Minibinder mutants against an archaeal TIGR04076 family protein

The target is a TIGR04076 family protein from a Candidatus Bathyarchaeota archaeon, and the binder is a 78-residue minibinder.

Target sequence: MQQLKIRLIARVTGVKGFCRAGHKVGDEFDVSLYEDGVWSTEDRKSTRAPNMCCHLYYALFPYITVLQYNGALPWLKDKDVFHMNCPDPENCVSVEIRRIRA

Starting binder: HSFPERLFEQFEKTVQLLIKSGASPEDIQDFIHDFLSELGLDVPVDPEMIKLFREDPDAFREFMEDMRPKIVKAMEQH

Here is the predicted structure of the unmutated complex.
Amino acid sequence: MQQLKIRLIARVTGVKGFCRAGHKVGDEFDVSLYEDGVWSTEDRKSTRAPNMCCHLYYALFPYITVLQYNGALPWLKDKDVFHMNCPDPENCVSVEIRRIRA
Amino acid sequence: HSFPERLFEQFEKTVQLLIKSGASPEDIQDFIHDFLSELGLDVPVDPEMIKLFREDPDAFREFMEDMRPKIVKAMEQH
Repeated sequence: MQQLKIRLIARVTGVKGFCRAGHKVGDEFDVSLYEDGVWSTEDRKSTRAPNMCCHLYYALFPYITVLQYNGALPWLKDKDVFHMNCPDPENCVSVEIRRIRA
Repeated sequence: HSFPERLFEQFEKTVQLLIKSGASPEDIQDFIHDFLSELGLDVPVDPEMIKLFREDPDAFREFMEDMRPKIVKAMEQH
């Protein structure tokens, strides 16, 4: 049986204040936790969420995991689209996470 | 909290969220094993145990308390 591949793409939708990582609106990152159903950091370049603020990634982790493991976040209008702000109140980066099934 | 303890808290929150999300017990098992494998831990968890987590909050709590020292120790060695 062949399973659909799930990819998670983050797009920067807003930047307030100074962003240490240099994020700008329109930037996109692959934030998938695994590739082709295999969770391995050895076979991936260190480009998983490149240049993403570590505070933002930490805040995203539970939610991107639910999306990656085929779950549903019940409060979402579109179950494949998740929005989040960086928790840093002075340097706030907003992202849209889109779940893509191949 | 230290980074290892924060990572455990993220693990616990994530499993809790997966349970509430309606993810299948098999998908939740996959996450738990993937996460633990990255830490070098081999703790078998089957889908029937995961089904119990939904019905018995004490079973979930006991599992997480058992996992806490294992995850923290593994992170300190990484």

The site is a largely hydrophobic helical surface made of target Tyr58, Phe61, Pro62, Tyr63, Thr65, Val66 and Tyr69, bordered by loops carrying Trp39 and Gly71 to Trp75. The starting binder, our first lead, lays helix 1 across target Pro62 and Val66, while helix 2 covers target Trp39, Phe61 and Tyr69. All structures and binding outcomes here are computed from models of the complex, and none is measured.

1. Given S21G, D30S and E38A, the model expects greatly diminished binding. In the current lead, binder Ser21 rests against target Gly71 and Ala72 and shares a backbone hydrogen bond with the latter. Binder Asp30 touches target Tyr69, and binder Glu38 touches target Trp39. The mutant has no reliable placement, perhaps because all three side chains shrink and give up contact surface together.

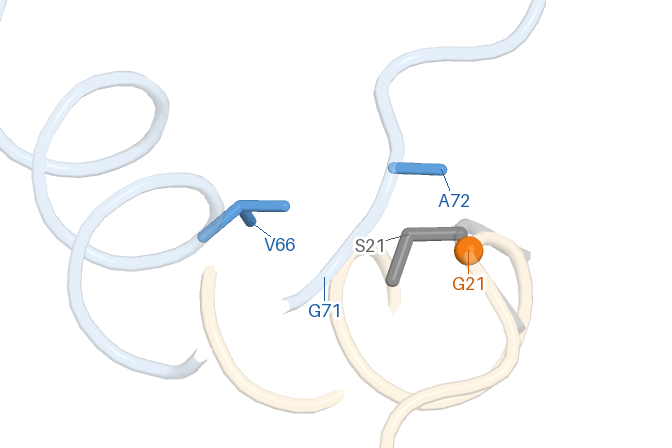
Binder S21G, with the old side chain in gray, the new residue in orange, and target Val66, Gly71 and Ala72 in blue. The close-ups each come from a single predicted structure, whose polar contacts are dashed; only those that persist from model to model count as bonds in the text.

2. With Q10E, T14Q and F31M in place, predicted binding is far weaker than for the current lead. Binder Gln10 normally hydrogen-bonds to the backbone of target Tyr58, Thr14 sits on target Pro62 and Thr65, and Phe31 lies among target Trp39, Phe61, Thr65 and Tyr69. No convincing complex forms. The added charge, the longer side chain at 14 and the lost ring are all plausible causes.

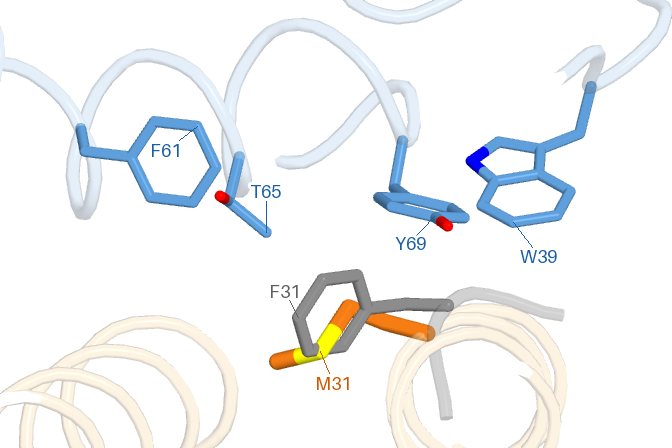
Binder F31M beside target Trp39, Phe61, Thr65 and Tyr69.

3. Once K13N, L17I and E38V are introduced, the binder is predicted to hold the target much more loosely. In the current lead, Leu17 reaches target Pro62, Tyr63, Val66 and Leu73, while Lys13 leans on target Pro62 and Glu38 on target Trp39. Isoleucine branches nearer the backbone and may fill the leucine's patch poorly, but the mutant's position is too uncertain to check this.

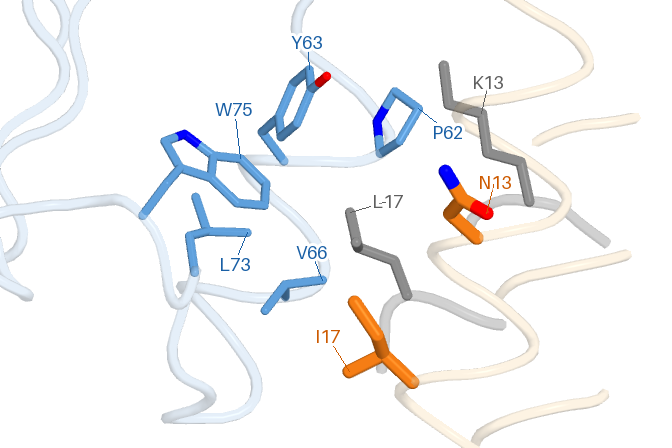
Binder L17I and K13N with target Pro62, Tyr63, Val66, Leu73 and Trp75.

4. The next mutant carries Q10L, L18M and D34R; binding rises, per the model. Binder Leu10 gives up the hydrogen bond to target Tyr58 but lies against Tyr58, Phe61 and Pro62, a ring-lined surface that should suit a nonpolar side chain. Binder position 18 switches from target Val66 to Tyr69. Binder Arg34 stays on target Trp39 and hydrogen-bonds to the Gly37 backbone instead of Tyr69, which now bonds to binder Asp30 and the Phe31 backbone. Binder Ser21 largely releases the target loop. The credit cannot be divided, and all three mutations pass into the current lead.

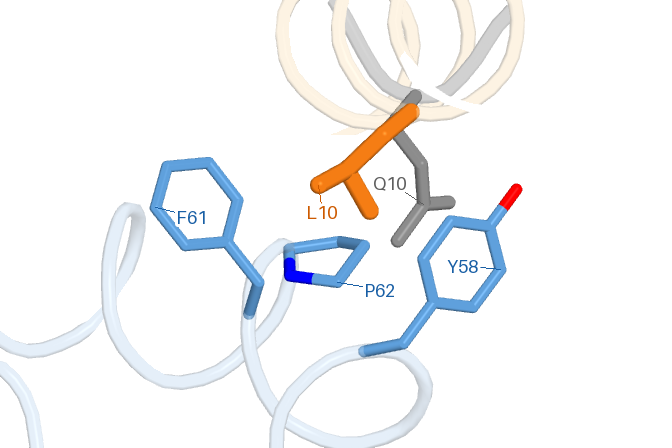
Binder Q10L with target Tyr58, Phe61 and Pro62.

5. Consider T14L with R34W, which worsens predicted binding sharply. Binder Thr14 is surrounded by target Phe61, Pro62 and Thr65, where leucine may be too large. Tryptophan at binder position 34 replaces the flexible arginine that reaches target Gly37 and Trp39. The model settles on no clear arrangement, so crowding remains an inference.

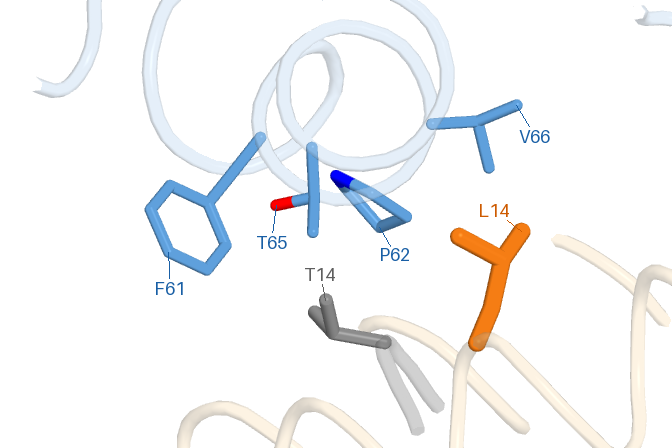
Binder T14L among target Phe61, Pro62, Thr65 and Val66.

6. The combination of E9L, F31L and R34F seems to hurt badly in the prediction. Binder Glu9 only grazes target Tyr58, so suspicion falls on the other two mutations. They remove the ring lying against target Phe61, Thr65 and Tyr69, and the hydrogen-bond donor for target Gly37. The complex is too uncertain to show any replacement contacts.

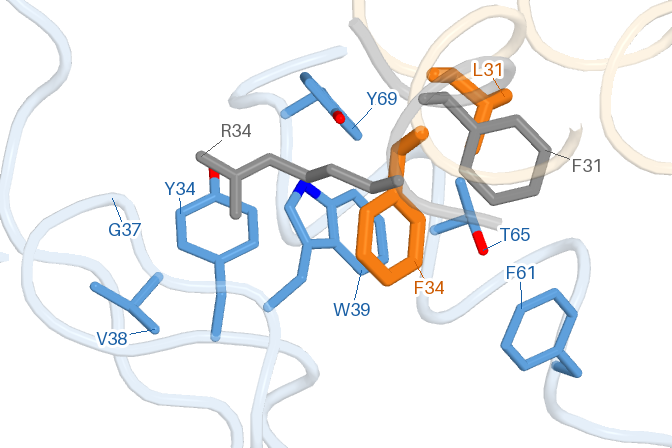
Binder F31L and R34F near target Gly37, Trp39, Phe61, Thr65 and Tyr69.

7. Given D27F, F31L and R34Y, the model expects much poorer binding and cannot place the binder with confidence. This resembles the preceding mutant, but also replaces binder Asp27, which touches target Tyr69. New rings at binder positions 27 and 34 apparently do not make up for the side chains removed.

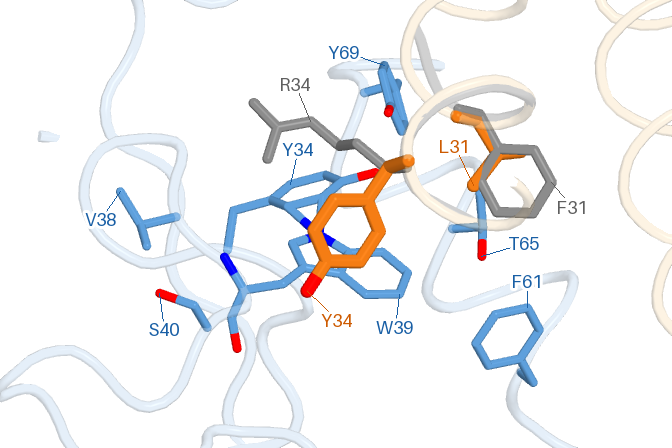
Binder F31L and R34Y, laid onto the earlier design's pose, with target Trp39, Phe61, Thr65 and Tyr69.

8. With S21I and F35K in place, modelled binding is far weaker than for the current lead. Binder Ile21 meets target Val66, which the serine only brushes. However, Lys35 finds no stable partner where Phe35 touches target Phe61. Binder Lys13 also leaves target Pro62, and Glu38 comes off target Trp39. Trading an aromatic contact for a charge is a likely cost, though bulk at 21 may contribute.

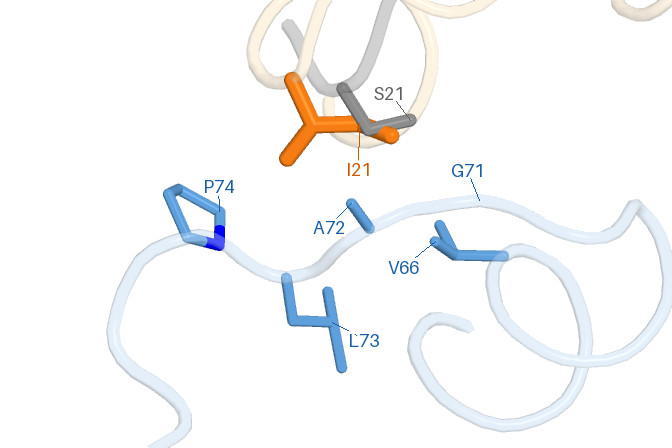
Binder S21I beside target Val66 and the loop from Gly71 to Pro74.

9. Once E9I, D30L and F31H are made, the binder is expected to bind much more loosely, with no dependable docking. Leucine cannot reproduce the hydrogen bond from binder Asp30 to target Tyr69. Histidine keeps a ring at 31, but a smaller, more polar one that may suit target Phe61 less well. Binder Glu9 has little contact to lose.

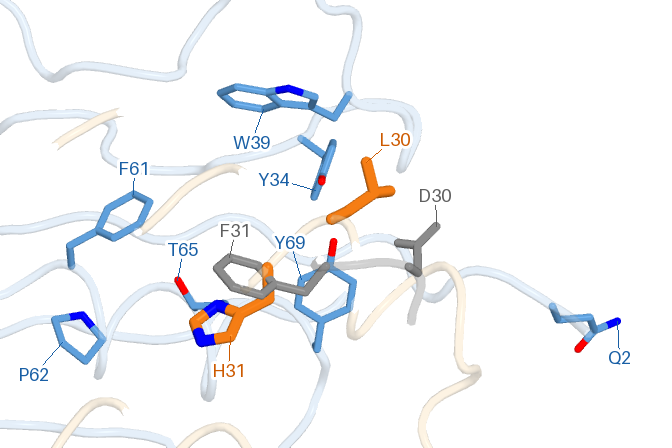
Binder F31H and D30L with target Trp39, Phe61, Thr65 and Tyr69.

10. Next come M18E, D30V and F31T; binding drops steeply, per the model. All three original binder residues touch target Tyr69, and the mutant yields no trustworthy contacts. Adding a charge, removing a hydrogen-bond partner and deleting a neighbouring ring probably dismantles the surroundings of that tyrosine.

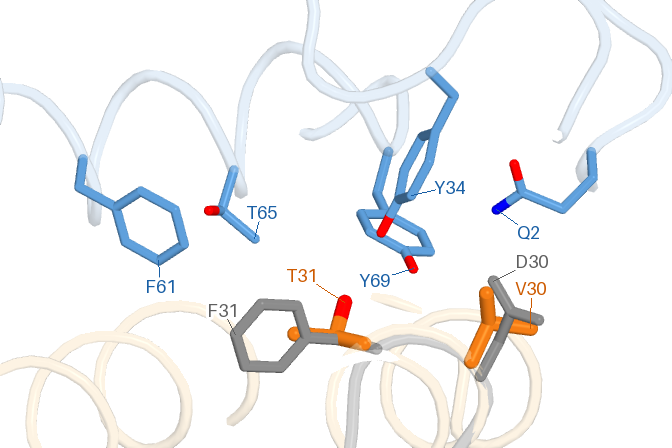
Binder F31T and D30V, overlaid on the earlier design's pose, near target Phe61, Thr65 and Tyr69.

11. Consider M18L, D27N and R34N, which together leave predicted binding about the same. Binder position 18 moves from target Tyr69 to Thr65 and Val66. Binder Asn27 hydrogen-bonds to the target Tyr69 backbone, while Asn34 keeps target Trp39 and bonds to Tyr69 instead of Gly37. Binder Ser21 regains its hold on the target loop, but Asp30 and Phe31 lose their hydrogen bonds to target Tyr69. Gains and losses appear to cancel, and the current lead stays.

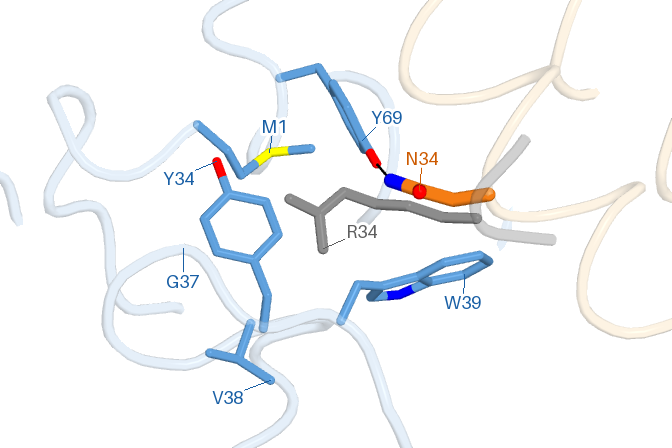
Binder R34N with target Gly37, Trp39 and Tyr69.

12. The set R6Y, R34S and E38M seems to hurt greatly, leaving the modelled complex ill defined. Binder Arg6 bonds to target Tyr58 through its backbone, which tyrosine could in principle also do. Serine at 34 offers target Trp39 little surface, and methionine cannot keep the salt bridge between binder Glu38 and target Arg48. Either loss might matter.

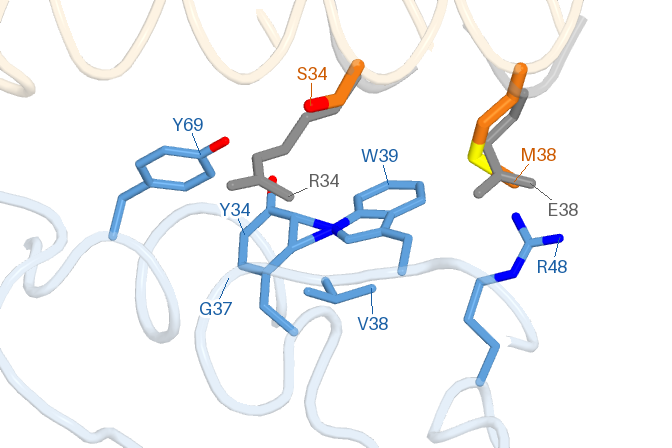
Binder R34S and E38M, laid onto the earlier design's pose, with target Gly37, Trp39 and Arg48.

13. Given L10E, T14A and M18Q, the model expects diminished binding, and the binder shifts. Its Glu10 keeps only target Phe61, Ala14 keeps only target Thr65, and Gln18 meets target Val66 instead of Tyr69. Binder Ser21 picks up target Pro74 and Trp75, and binder Ala23 also reaches Pro74. Meanwhile binder Arg6, Leu17 and Asp27 lose target Tyr58, Val66 and Tyr69, respectively. A more polar helix 1 face probably sits less well on this hydrophobic surface.

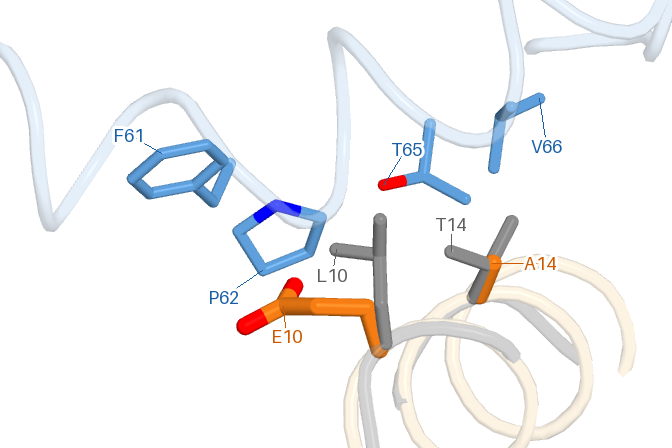
Binder L10E and T14A, with the old binder laid onto the new pose, beside target Phe61, Pro62, Thr65 and Val66.

14. With L10V, S21R and D27N in place, computed binding is far weaker than for the current lead, and no clear binding mode emerges. Binder Asn27 is tolerated in mutant 11, which points toward the other two mutations. Valine may be too short to span target Tyr58, Phe61 and Pro62 as leucine does, and arginine may crowd target Val66 and Ala72.

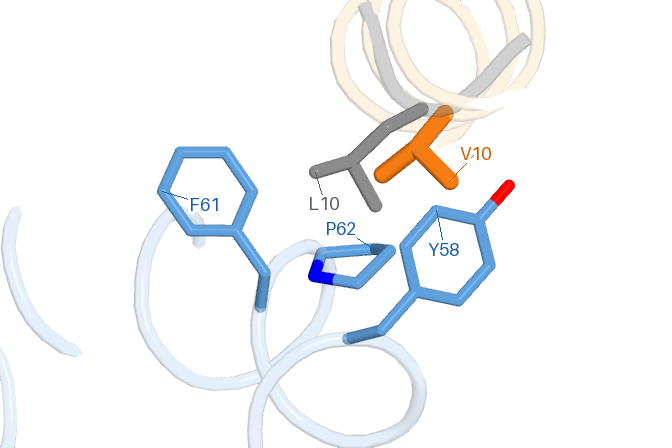
Binder L10V, overlaid on the earlier design's pose, with target Tyr58, Phe61 and Pro62.

15. Once K20L and S21A are introduced, the binder is predicted to bind more tightly. Binder Lys20 has no lasting target contact, whereas Leu20 reaches target Pro74. Binder Ala21 settles against target Val66, which the serine only skims. This added nonpolar contact seems to outweigh two losses: the hydrogen bond from binder Arg34 to target Gly37, and the contact of binder Glu38 with target Trp39. Both mutations join the current lead.

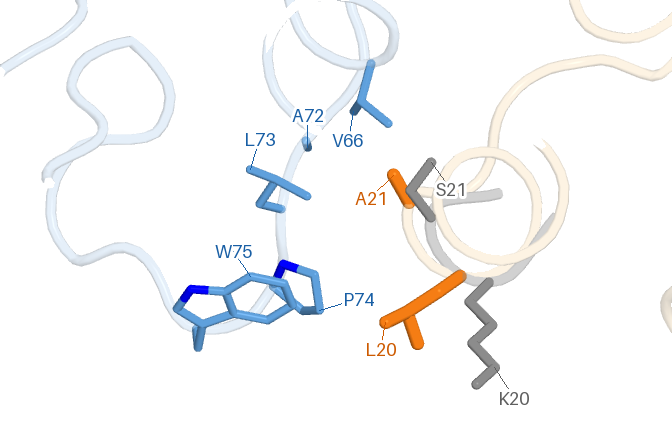
Binder S21A and K20L with target Val66, Ala72, Leu73, Pro74 and Trp75.

16. Consider K13L with F31I, which severely worsens predicted binding and leaves the binder's position unresolved. In the current lead, Lys13 lies on target Pro62, and Phe31 on target Phe61, Thr65 and Tyr69. Isoleucine is hydrophobic but lacks a flat aromatic face. That explanation is compatible with the other mutants at 31, although K13L may share the blame.

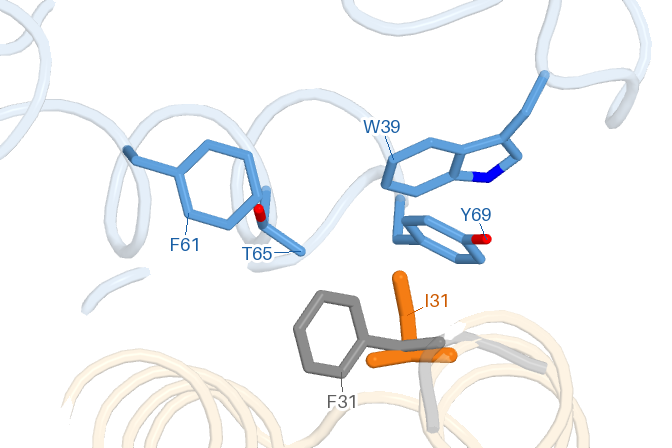
Binder F31I among target Trp39, Phe61, Thr65 and Tyr69.

17. The combination of A23V, S24T and D27H seems to help, according to the model. In the binder's loop, Val23 reaches target Tyr69 where alanine has no stable contact, while position 24 stays off the interface. Binder His27 keeps the aspartate's contact with target Tyr69 and adds Met1 and Leu4. Binder Ala21 now also nestles against target Gly71, Ala72 and Leu73. Fuller coverage around the tyrosine plausibly explains the gain, and all three mutations are kept.

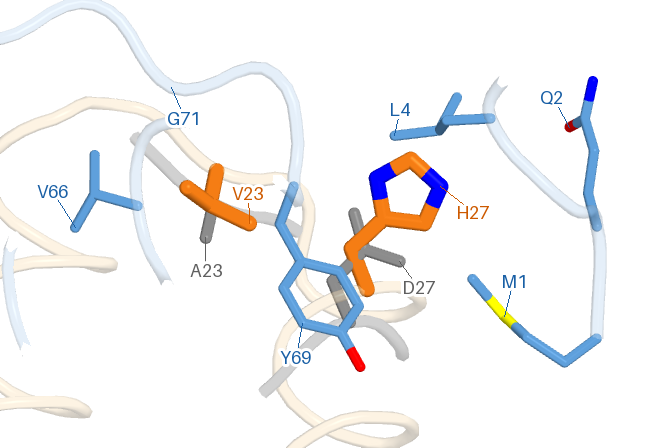
Binder D27H and A23V with target Met1, Leu4, Val66, Tyr69 and Gly71.

Mutant 17 is the best design overall, with far better predicted binding than the start. It carries Q10L, L18M, K20L, S21A, A23V, S24T, D27H and D34R.

Final binder: HSFPERLFELFEKTVQLMILAGVTPEHIQDFIHRFLSELGLDVPVDPEMIKLFREDPDAFREFMEDMRPKIVKAMEQH

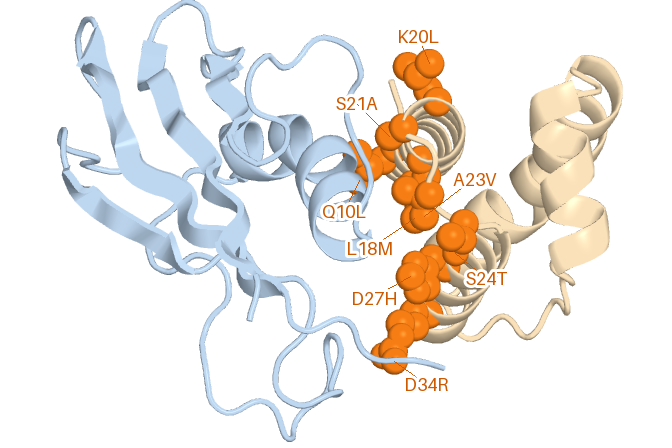
The whole final complex, with the target pale blue, the binder pale orange and the side chains that differ from the start as orange spheres.

On helix 1, the predictions favor a mostly nonpolar face. Binder Leu10 covers target Tyr58, Phe61 and Pro62, a compact Thr14 fits against target Pro62 and Thr65, and Leu17 and Met18 flank target Val66, with leucine also workable at 18. Near the target loop, they favor leucine at binder position 20 to reach Pro74, and a small side chain such as alanine at 21.

On helix 2 and the preceding loop, they favor surrounding target Tyr69 with binder Val23, His27, a hydrogen-bonding Asp30 and an aromatic Phe31. Binder Phe31 and Phe35 also cover target Phe61. Binder position 34, beside target Trp39, accommodates arginine, asparagine or aspartate, and its particular hydrogen bond appears dispensable.

The predictions disfavor every mutant that replaces binder Phe31 or Asp30. They also disfavor those with charge at 10, 18 or 35, bulk at 14 or 21, or an aromatic ring at 34. Because each mutation is tested alongside others, these preferences are inferred from combinations, and none is established for a single position alone.